# Editing a nanobody against a PTS subunit IIB

Target sequence: MSIISARIDNRLLHGIVASQWTPTIAPQRVMVIDDHIANDPVLKSGMQMSKPPGTALSIINEETAYHNFSIHKYDGQKVFVITADPRIIRNLIEGGEPVHHLVVGGTTTPEEEDAVKVSNRAYVRACEKEVYRDISKSGTTIVVQYVPRDKEEPLSKFIDIES

Starting nanobody: QVQLQESGGGLVQAGGSLRLSCAASGSLSNINSMGWYRQAPGKQRELLASILRNGYTIYADSVKDRFTISRDNAKNTVYLQINSLKPEDTAVYYCNSKLLTEKGERVEYWGQGTQVTVSS

The predicted pose of the binder on its target:
Amino acid sequence: MSIISARIDNRLLHGIVASQWTPTIAPQRVMVIDDHIANDPVLKSGMQMSKPPGTALSIINEETAYHNFSIHKYDGQKVFVITADPRIIRNLIEGGEPVHHLVVGGTTTPEEEDAVKVSNRAYVRACEKEVYRDISKSGTTIVVQYVPRDKEEPLSKFIDIES
Amino acid sequence: QVQLQESGGGLVQAGGSLRLSCAASGSLSNINSMGWYRQAPGKQRELLASILRNGYTIYADSVKDRFTISRDNAKNTVYLQINSLKPEDTAVYYCNSKLLTEKGERVEYWGQGTQVTVSS
Repeated sequence: MSIISARIDNRLLHGIVASQWTPTIAPQRVMVIDDHIANDPVLKSGMQMSKPPGTALSIINEETAYHNFSIHKYDGQKVFVITADPRIIRNLIEGGEPVHHLVVGGTTTPEEEDAVKVSNRAYVRACEKEVYRDISKSGTTIVVQYVPRDKEEPLSKFIDIES
Repeated sequence: QVQLQESGGGLVQAGGSLRLSCAASGSLSNINSMGWYRQAPGKQRELLASILRNGYTIYADSVKDRFTISRDNAKNTVYLQINSLKPEDTAVYYCNSKLLTEKGERVEYWGQGTQVTVSS
């Protein structure tokens, strides 16, 4: 097992993630999974400059992540996964990589009227509800939390992911 | 428990094709993914292709233009079509399944392997 926590965050590795979440989780590796950043050398180099002290940093696309976890490349490491897309977390789980704890930290503000606001910083779109349900049914605890000091709120308080 | 049975290996001339099959049996409701690996003598086992429960496919860069993974859910069987074979593809090909327990613990099962030998 390698993933000790995962986070949904549309800003990926930004101030509160680097300065508050990373020290709290105390991983050996921070892993940003994002096709846009990972496939753009300029954006990737820019984010690499934000590497939290004392950790390894991976900035990889989703195909690389699925491959590397399938071959157990990170076994024995404490990995903190950050992505903007819950489908990536579902695919890691479906590829056989356990994720016990998922934090919904931040999302864009959707234009769809049927999106559910779960915090001041996060929404769940209708098309994402089944994704979170699949993740929850796999045994993942899903909470809503922006900074570590905030009270954890179960995602199930806001959307039906348990039926 | 999951049991995996590979078939379809054998001797083939360079440039030829084979279709490998992996039939799964046992407690199948929890299978998250199935995939194909190979191991040549003196080399590490390498991932070739995987198919997730939701149908998403993963390929190693070295084979993605020549190999195709597919699944027949009615038969609980996963296939690897291996085309344009080269002598370097000679190896034992293994089927793998991955699942998570109800407590979220990783479990893997392996078949016994099927030999693919590519002659020049």

The target is subunit IIB of a PTS mannose/fructose/N-acetylgalactosamine transporter from the Terrabacteria group. The site includes helical stretches at E63 to I71 and N91 to G95, loop residues H72, D75 and G96 to H100, and a patch at S138 to T140. Residues are numbered sequentially along each chain, without an antibody numbering scheme.

Every structure and binding effect here is a computer prediction, not a measurement. Each variant is made from the best design so far, called the reference, and compared with it. All edits are in the binder.

## CDR1 and CDR2 at the target helices

Problem: What does L52->R do in CDR2?

Solution: It is expected to hurt binding. Binder L52 packs against target N91 and E94. Arginine reaches target Y66, E94 and G95 and hydrogen-bonds to the N91 backbone, but binder N54 loses its own hydrogen bond to N91. A charge may suit this spot less than a hydrophobic group does. L52 stays.

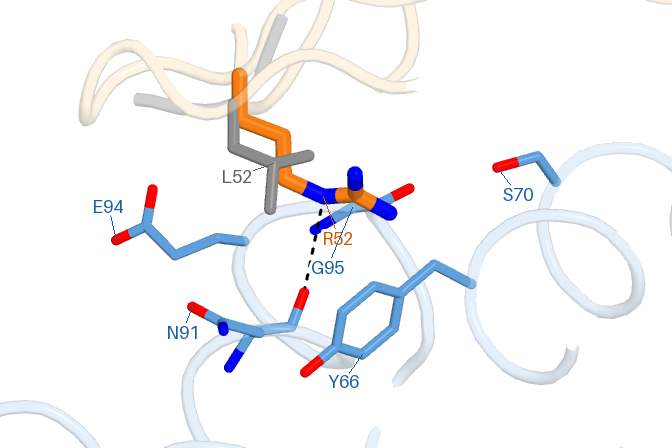
L52->R near target Y66, N91, E94 and G95, with the old side chain gray, the new one orange and target residues blue. Throughout, dashed lines are the polar contacts of just the one model drawn; a bond that most other predictions lack is treated as absent in the text.

Problem: How does S33->A fare in CDR1?

Solution: The edit is expected to help, and it enters the reference. Binder S33 only grazes target E94 and G95, whereas alanine rests against G95. In CDR3, binder K98 gains a hydrogen bond to the target S70 backbone and L100 meets target E97, so the benefit may be partly indirect.

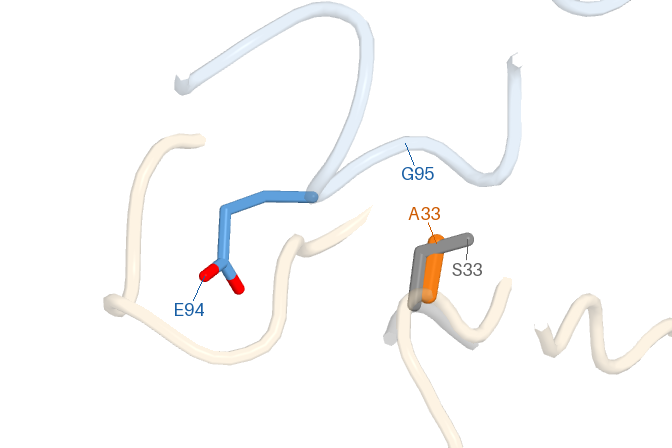
S33->A beside target E94 and G95.

## CDR3 at the acidic loop residues

Problem: What follows from R106->T?

Solution: This is expected to hurt badly. Binder R106 lies against target H72, hydrogen-bonds to it, and forms salt bridges with target D75 and E97. Threonine is short and neutral, and the variant cannot be placed reliably on the target. Losing the charge pairing is a likely cause.

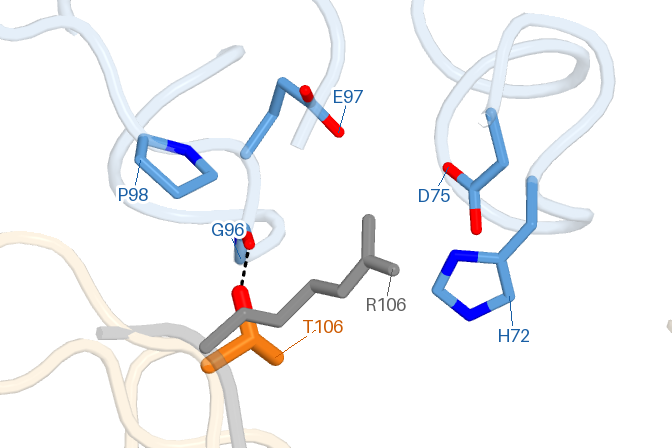
R106->T with target H72, D75 and E97.

Problem: And what about R106->Y?

Solution: Tyrosine is also expected to hurt greatly, again leaving the binding position uncertain. It offers bulk and a hydrogen-bonding group but cannot form salt bridges, which suggests that target D75 and E97 call for a positive charge. The reference keeps R106.

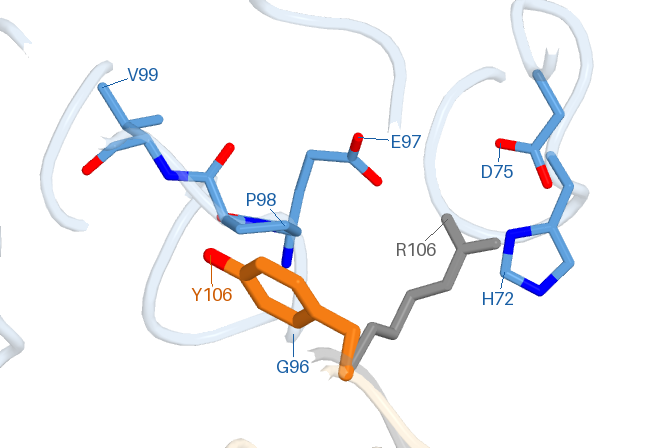
R106->Y, laid onto the reference pose, with target H72, D75 and E97.

## Across CDR2 and CDR3

Problem: What happens when I58->L is combined with G104->L?

Solution: Together they are expected to help, and both are carried forward. Binder I58 touches target Y66 and H67, while leucine keeps only H67. Binder G104 hardly reaches target P98 and H100, but leucine there packs against H100 and G139. Covering this extra surface is a plausible benefit, though neither edit is tested alone.

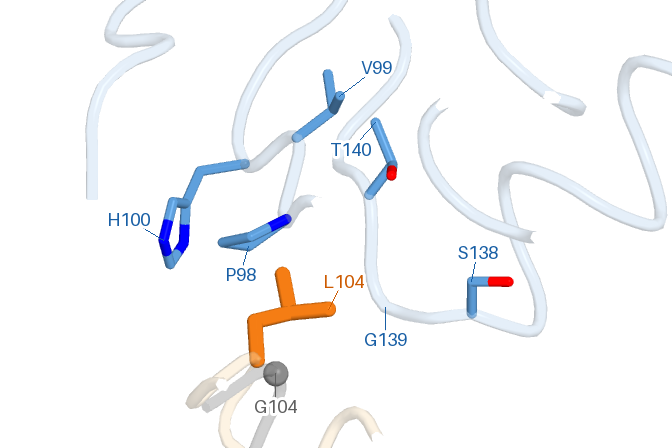
G104->L near target P98, H100 and G139.

Problem: How does CDR2 respond to L52->R with Y56->R?

Solution: The pair is expected to hurt and is dropped. Binder R52 contacts target E94 and G95 but leaves N91. Position 56 trades its packing on target Y66 for a salt bridge with target E62. Meanwhile binder R53 loses its salt bridge to target E94, and N54 shifts its hydrogen bond from N91 to E94. The new charge pair apparently fails to repay these losses.

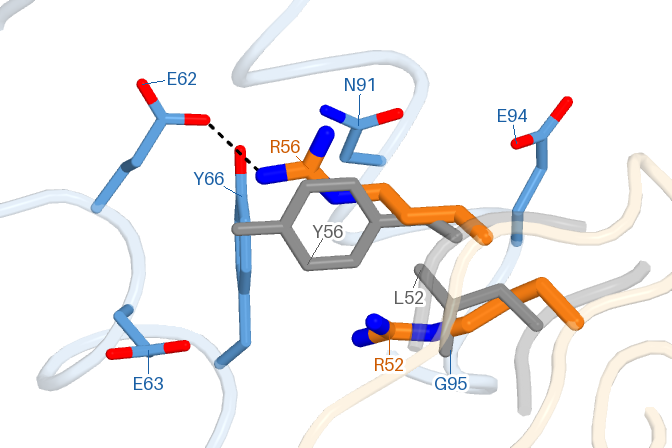
L52->R and Y56->R with target E62, Y66, N91 and E94.

Problem: What is the effect of R53->N plus K98->M?

Solution: These edits are expected to hurt severely. In the reference, binder R53 forms a salt bridge with target E94, and binder K98 lies against target S70 and hydrogen-bonds to its backbone. With both charges removed, no dependable binding arrangement emerges. Either loss could be responsible, and both original residues stay.

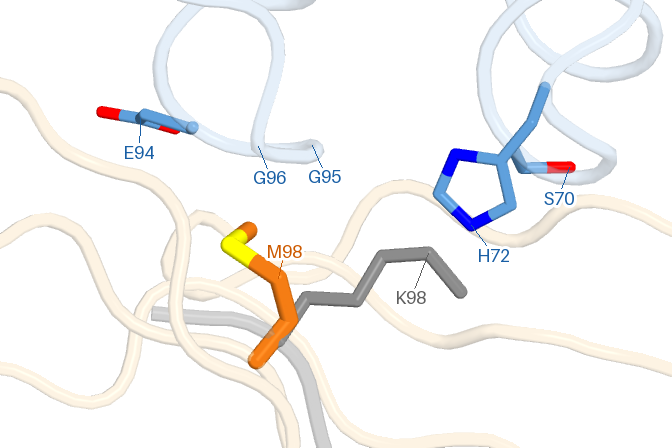
K98->M near target S70 and H72.

## CDR3 over the G96 to P98 loop

Problem: What does L100->F change?

Solution: It is expected to hurt. Binder L100 covers target G96, E97 and P98, and phenylalanine keeps these while adding I93. Elsewhere, binder L58 moves from target H67 to Y66. The contacts do not explain the decline, though a rigid ring may fit the loop less comfortably. L100 stays.

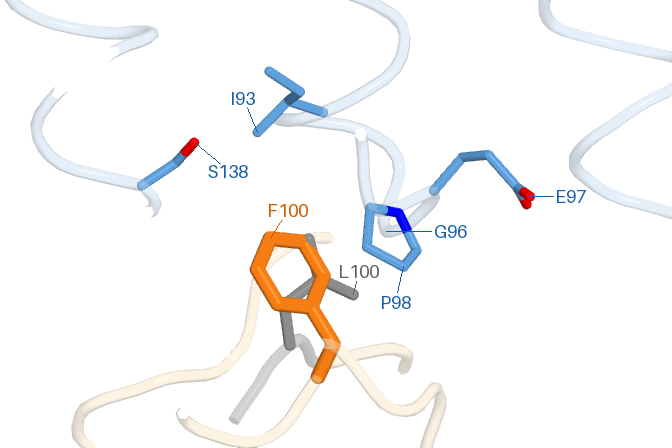
L100->F against target I93, G96, E97 and P98.

Problem: How do L100->Q and R106->F behave together?

Solution: The variant is expected to hurt a great deal and is discarded. The binder shifts, with Q100 leaving the target loop to hydrogen-bond to the S138 backbone. Binder F106 packs on target I93, G96 and P98, giving up the links to H72, D75 and E97. Binder N32 and A33 lose contacts too. The result fits the earlier R106 replacements, but glutamine's share is unknown.

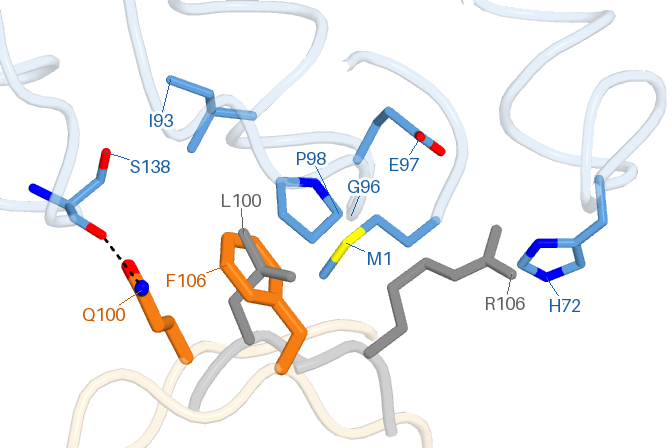
L100->Q and R106->F with target H72, I93, G96, P98 and S138.

## CDR2 between Y66 and G95

Problem: What comes of L52->F?

Solution: Phenylalanine is expected to help, and this variant becomes the reference. The ring keeps leucine's contacts with target N91 and E94 and extends to Y66 and G95, while binder L58 gains target E63 and Y66. Binder D61 comes close to the like-charged target E63, a possible cost. Arginine reached much the same surface, so the advantage probably lies in covering it with an uncharged aromatic face.

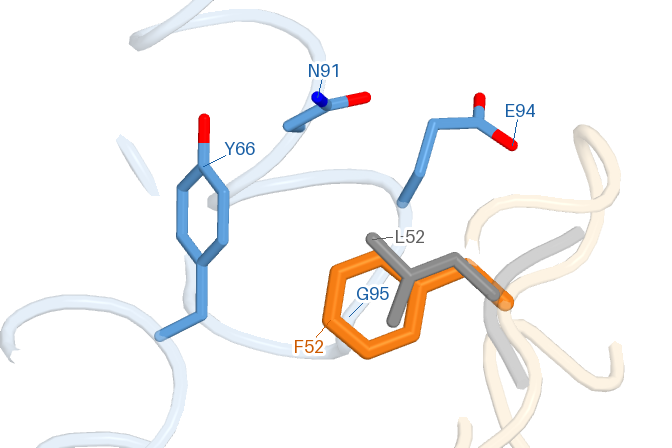
L52->F among target Y66, N91, E94 and G95.

## The G95 to H100 stretch and its surroundings

Problem: What does K103->R do in CDR3?

Solution: It is expected to make little difference. Either side chain merely brushes target H100, and the charge is unchanged, so there seems little to gain or lose. K103 stays.

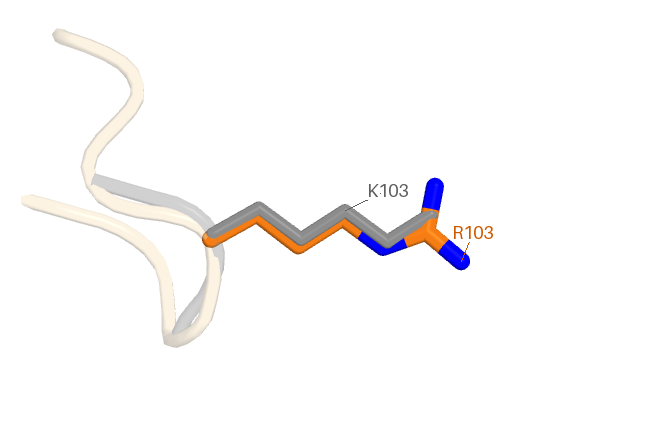
K103->R, with no target residue close enough to be drawn.

Problem: What happens with the reversal A33->S?

Solution: Binding is expected to stay about the same, and A33 is kept. Serine now packs against target G95 just as alanine does, although binder R53 loses some packing on target E94. Alanine's earlier advantage seems to depend on the surrounding residues, which have since changed.

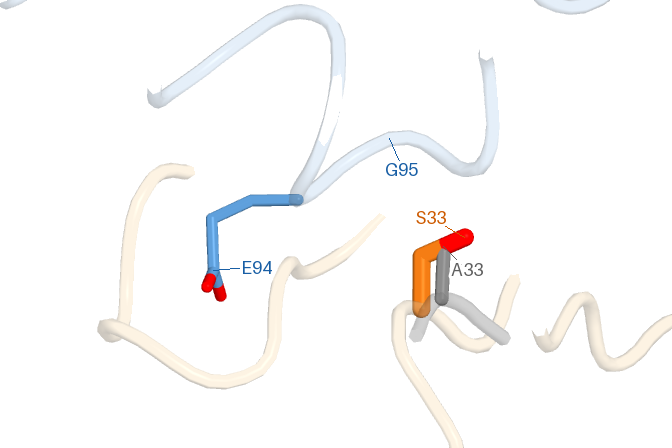
A33->S beside target E94 and G95.

Problem: How does L100->I with L104->P compare?

Solution: The pair is expected neither to help nor to hurt, so it is not adopted. Binder I100 retains target G96, E97 and P98 and adds I93. Binder P104 retains target H100 and G139 and adds P98. Both are nonpolar like leucine and may simply do the same job.

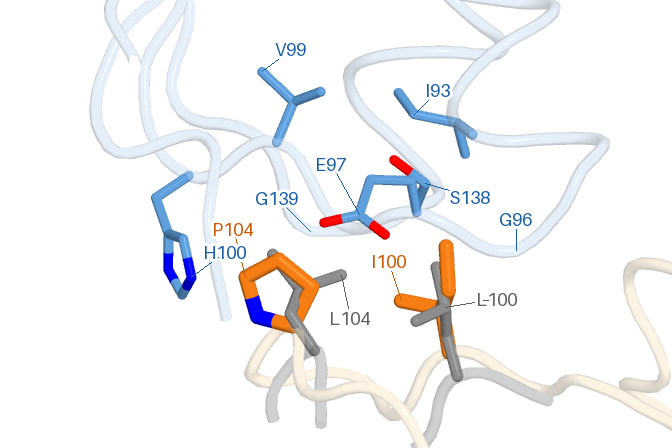
L100->I and L104->P with target I93, G96, E97, H100 and G139.

Problem: What is the result of L104->F?

Solution: No real change is expected. Beyond leucine's partners, target H100 and G139, the ring reaches I93, P98, V99, S138 and T140. This wider footprint brings no predicted gain, so added contacts alone are a poor guide. L104 stays.

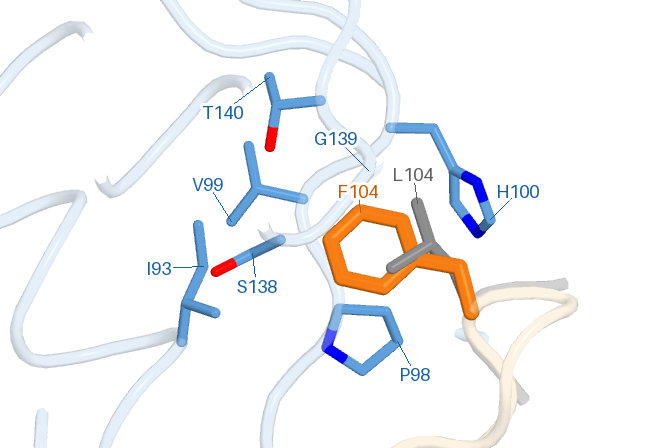
L104->F near target I93, P98 to H100 and S138 to T140.

## Contacts around Y66, H72 and P98

Problem: What do F52->W and E108->K do jointly?

Solution: They are expected to hurt heavily, and neither is kept. Binder W52 touches the same target residues as phenylalanine. Binder K108 still lies against target H72 but lacks glutamate's hydrogen bond to it. Binder A33, L47 and R53 lose packing on target G95, H67 and E94, respectively. The larger ring may displace its neighbors, or the reversed charge may be unwelcome near H72; this variant cannot separate the two.

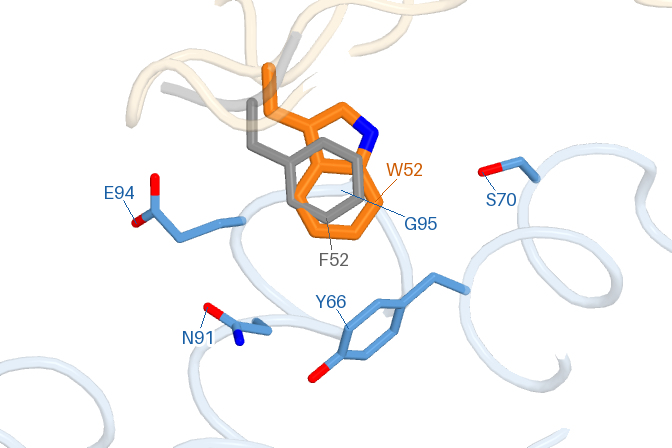
F52->W among target Y66, N91, E94 and G95.

Problem: What does L100->I do by itself?

Solution: The effect is expected to be negligible, and L100 remains. Isoleucine keeps target G96, E97 and P98 and adds I93. Phenylalanine touched the same residues yet fared worse, which points to side-chain size or shape as the difference.

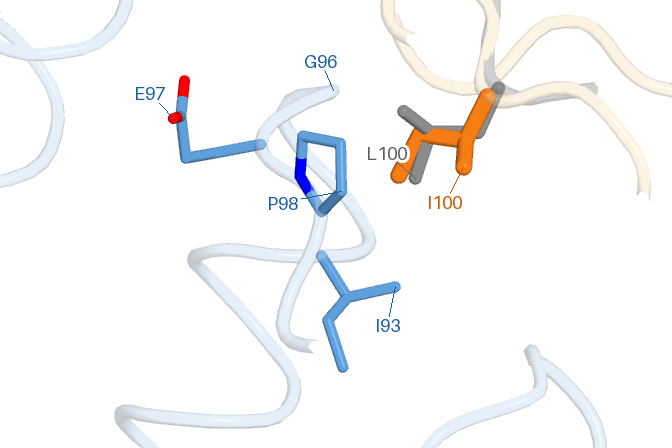
L100->I against target I93, G96, E97 and P98.

## What this target wants

The best design carries S33->A, L52->F, I58->L and G104->L. It is predicted to bind far better than the starting nanobody, with a confidently modelled interface.

Final sequence: QVQLQESGGGLVQAGGSLRLSCAASGSLSNINAMGWYRQAPGKQRELLASIFRNGYTLYADSVKDRFTISRDNAKNTVYLQINSLKPEDTAVYYCNSKLLTEKLERVEYWGQGTQVTVSS

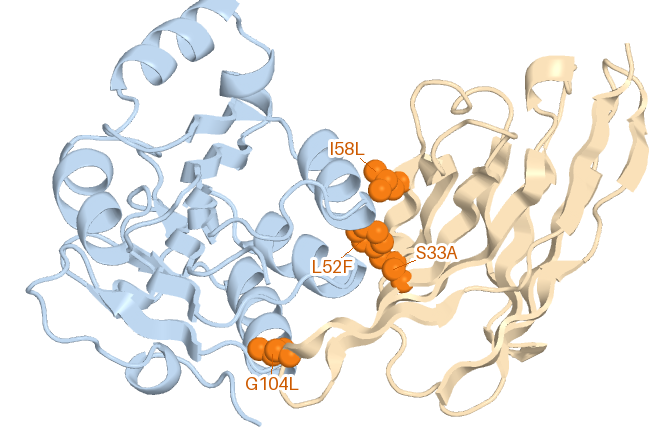
The final complex, with the target pale blue, the binder pale orange and side chains that differ from the start as orange spheres.

The predictions most clearly favor arginine at binder position 106, against target H72 and paired with D75 and E97. They also favor keeping binder R53 at target E94, K98 at the S70 backbone and E108 at H72, though these are changed only alongside other edits. Binder N32, Y37 and N54 supply further hydrogen bonds, to the backbones of target I93 and S70 and to N91, respectively.

For packing, the predictions favor phenylalanine at binder 52, spanning target Y66, N91, E94 and G95, with Y56 and L58 also at Y66. Leucine or isoleucine suits binder 100 over target G96 to P98, and a small residue suits binder 33 beside G95. Binder 104 accepts varied nonpolar side chains near target H100 and G139.

The changes to avoid, on these predictions, are a neutral residue at 106, arginine at 52, phenylalanine at 100, and the pairs R53->N with K98->M and F52->W with E108->K.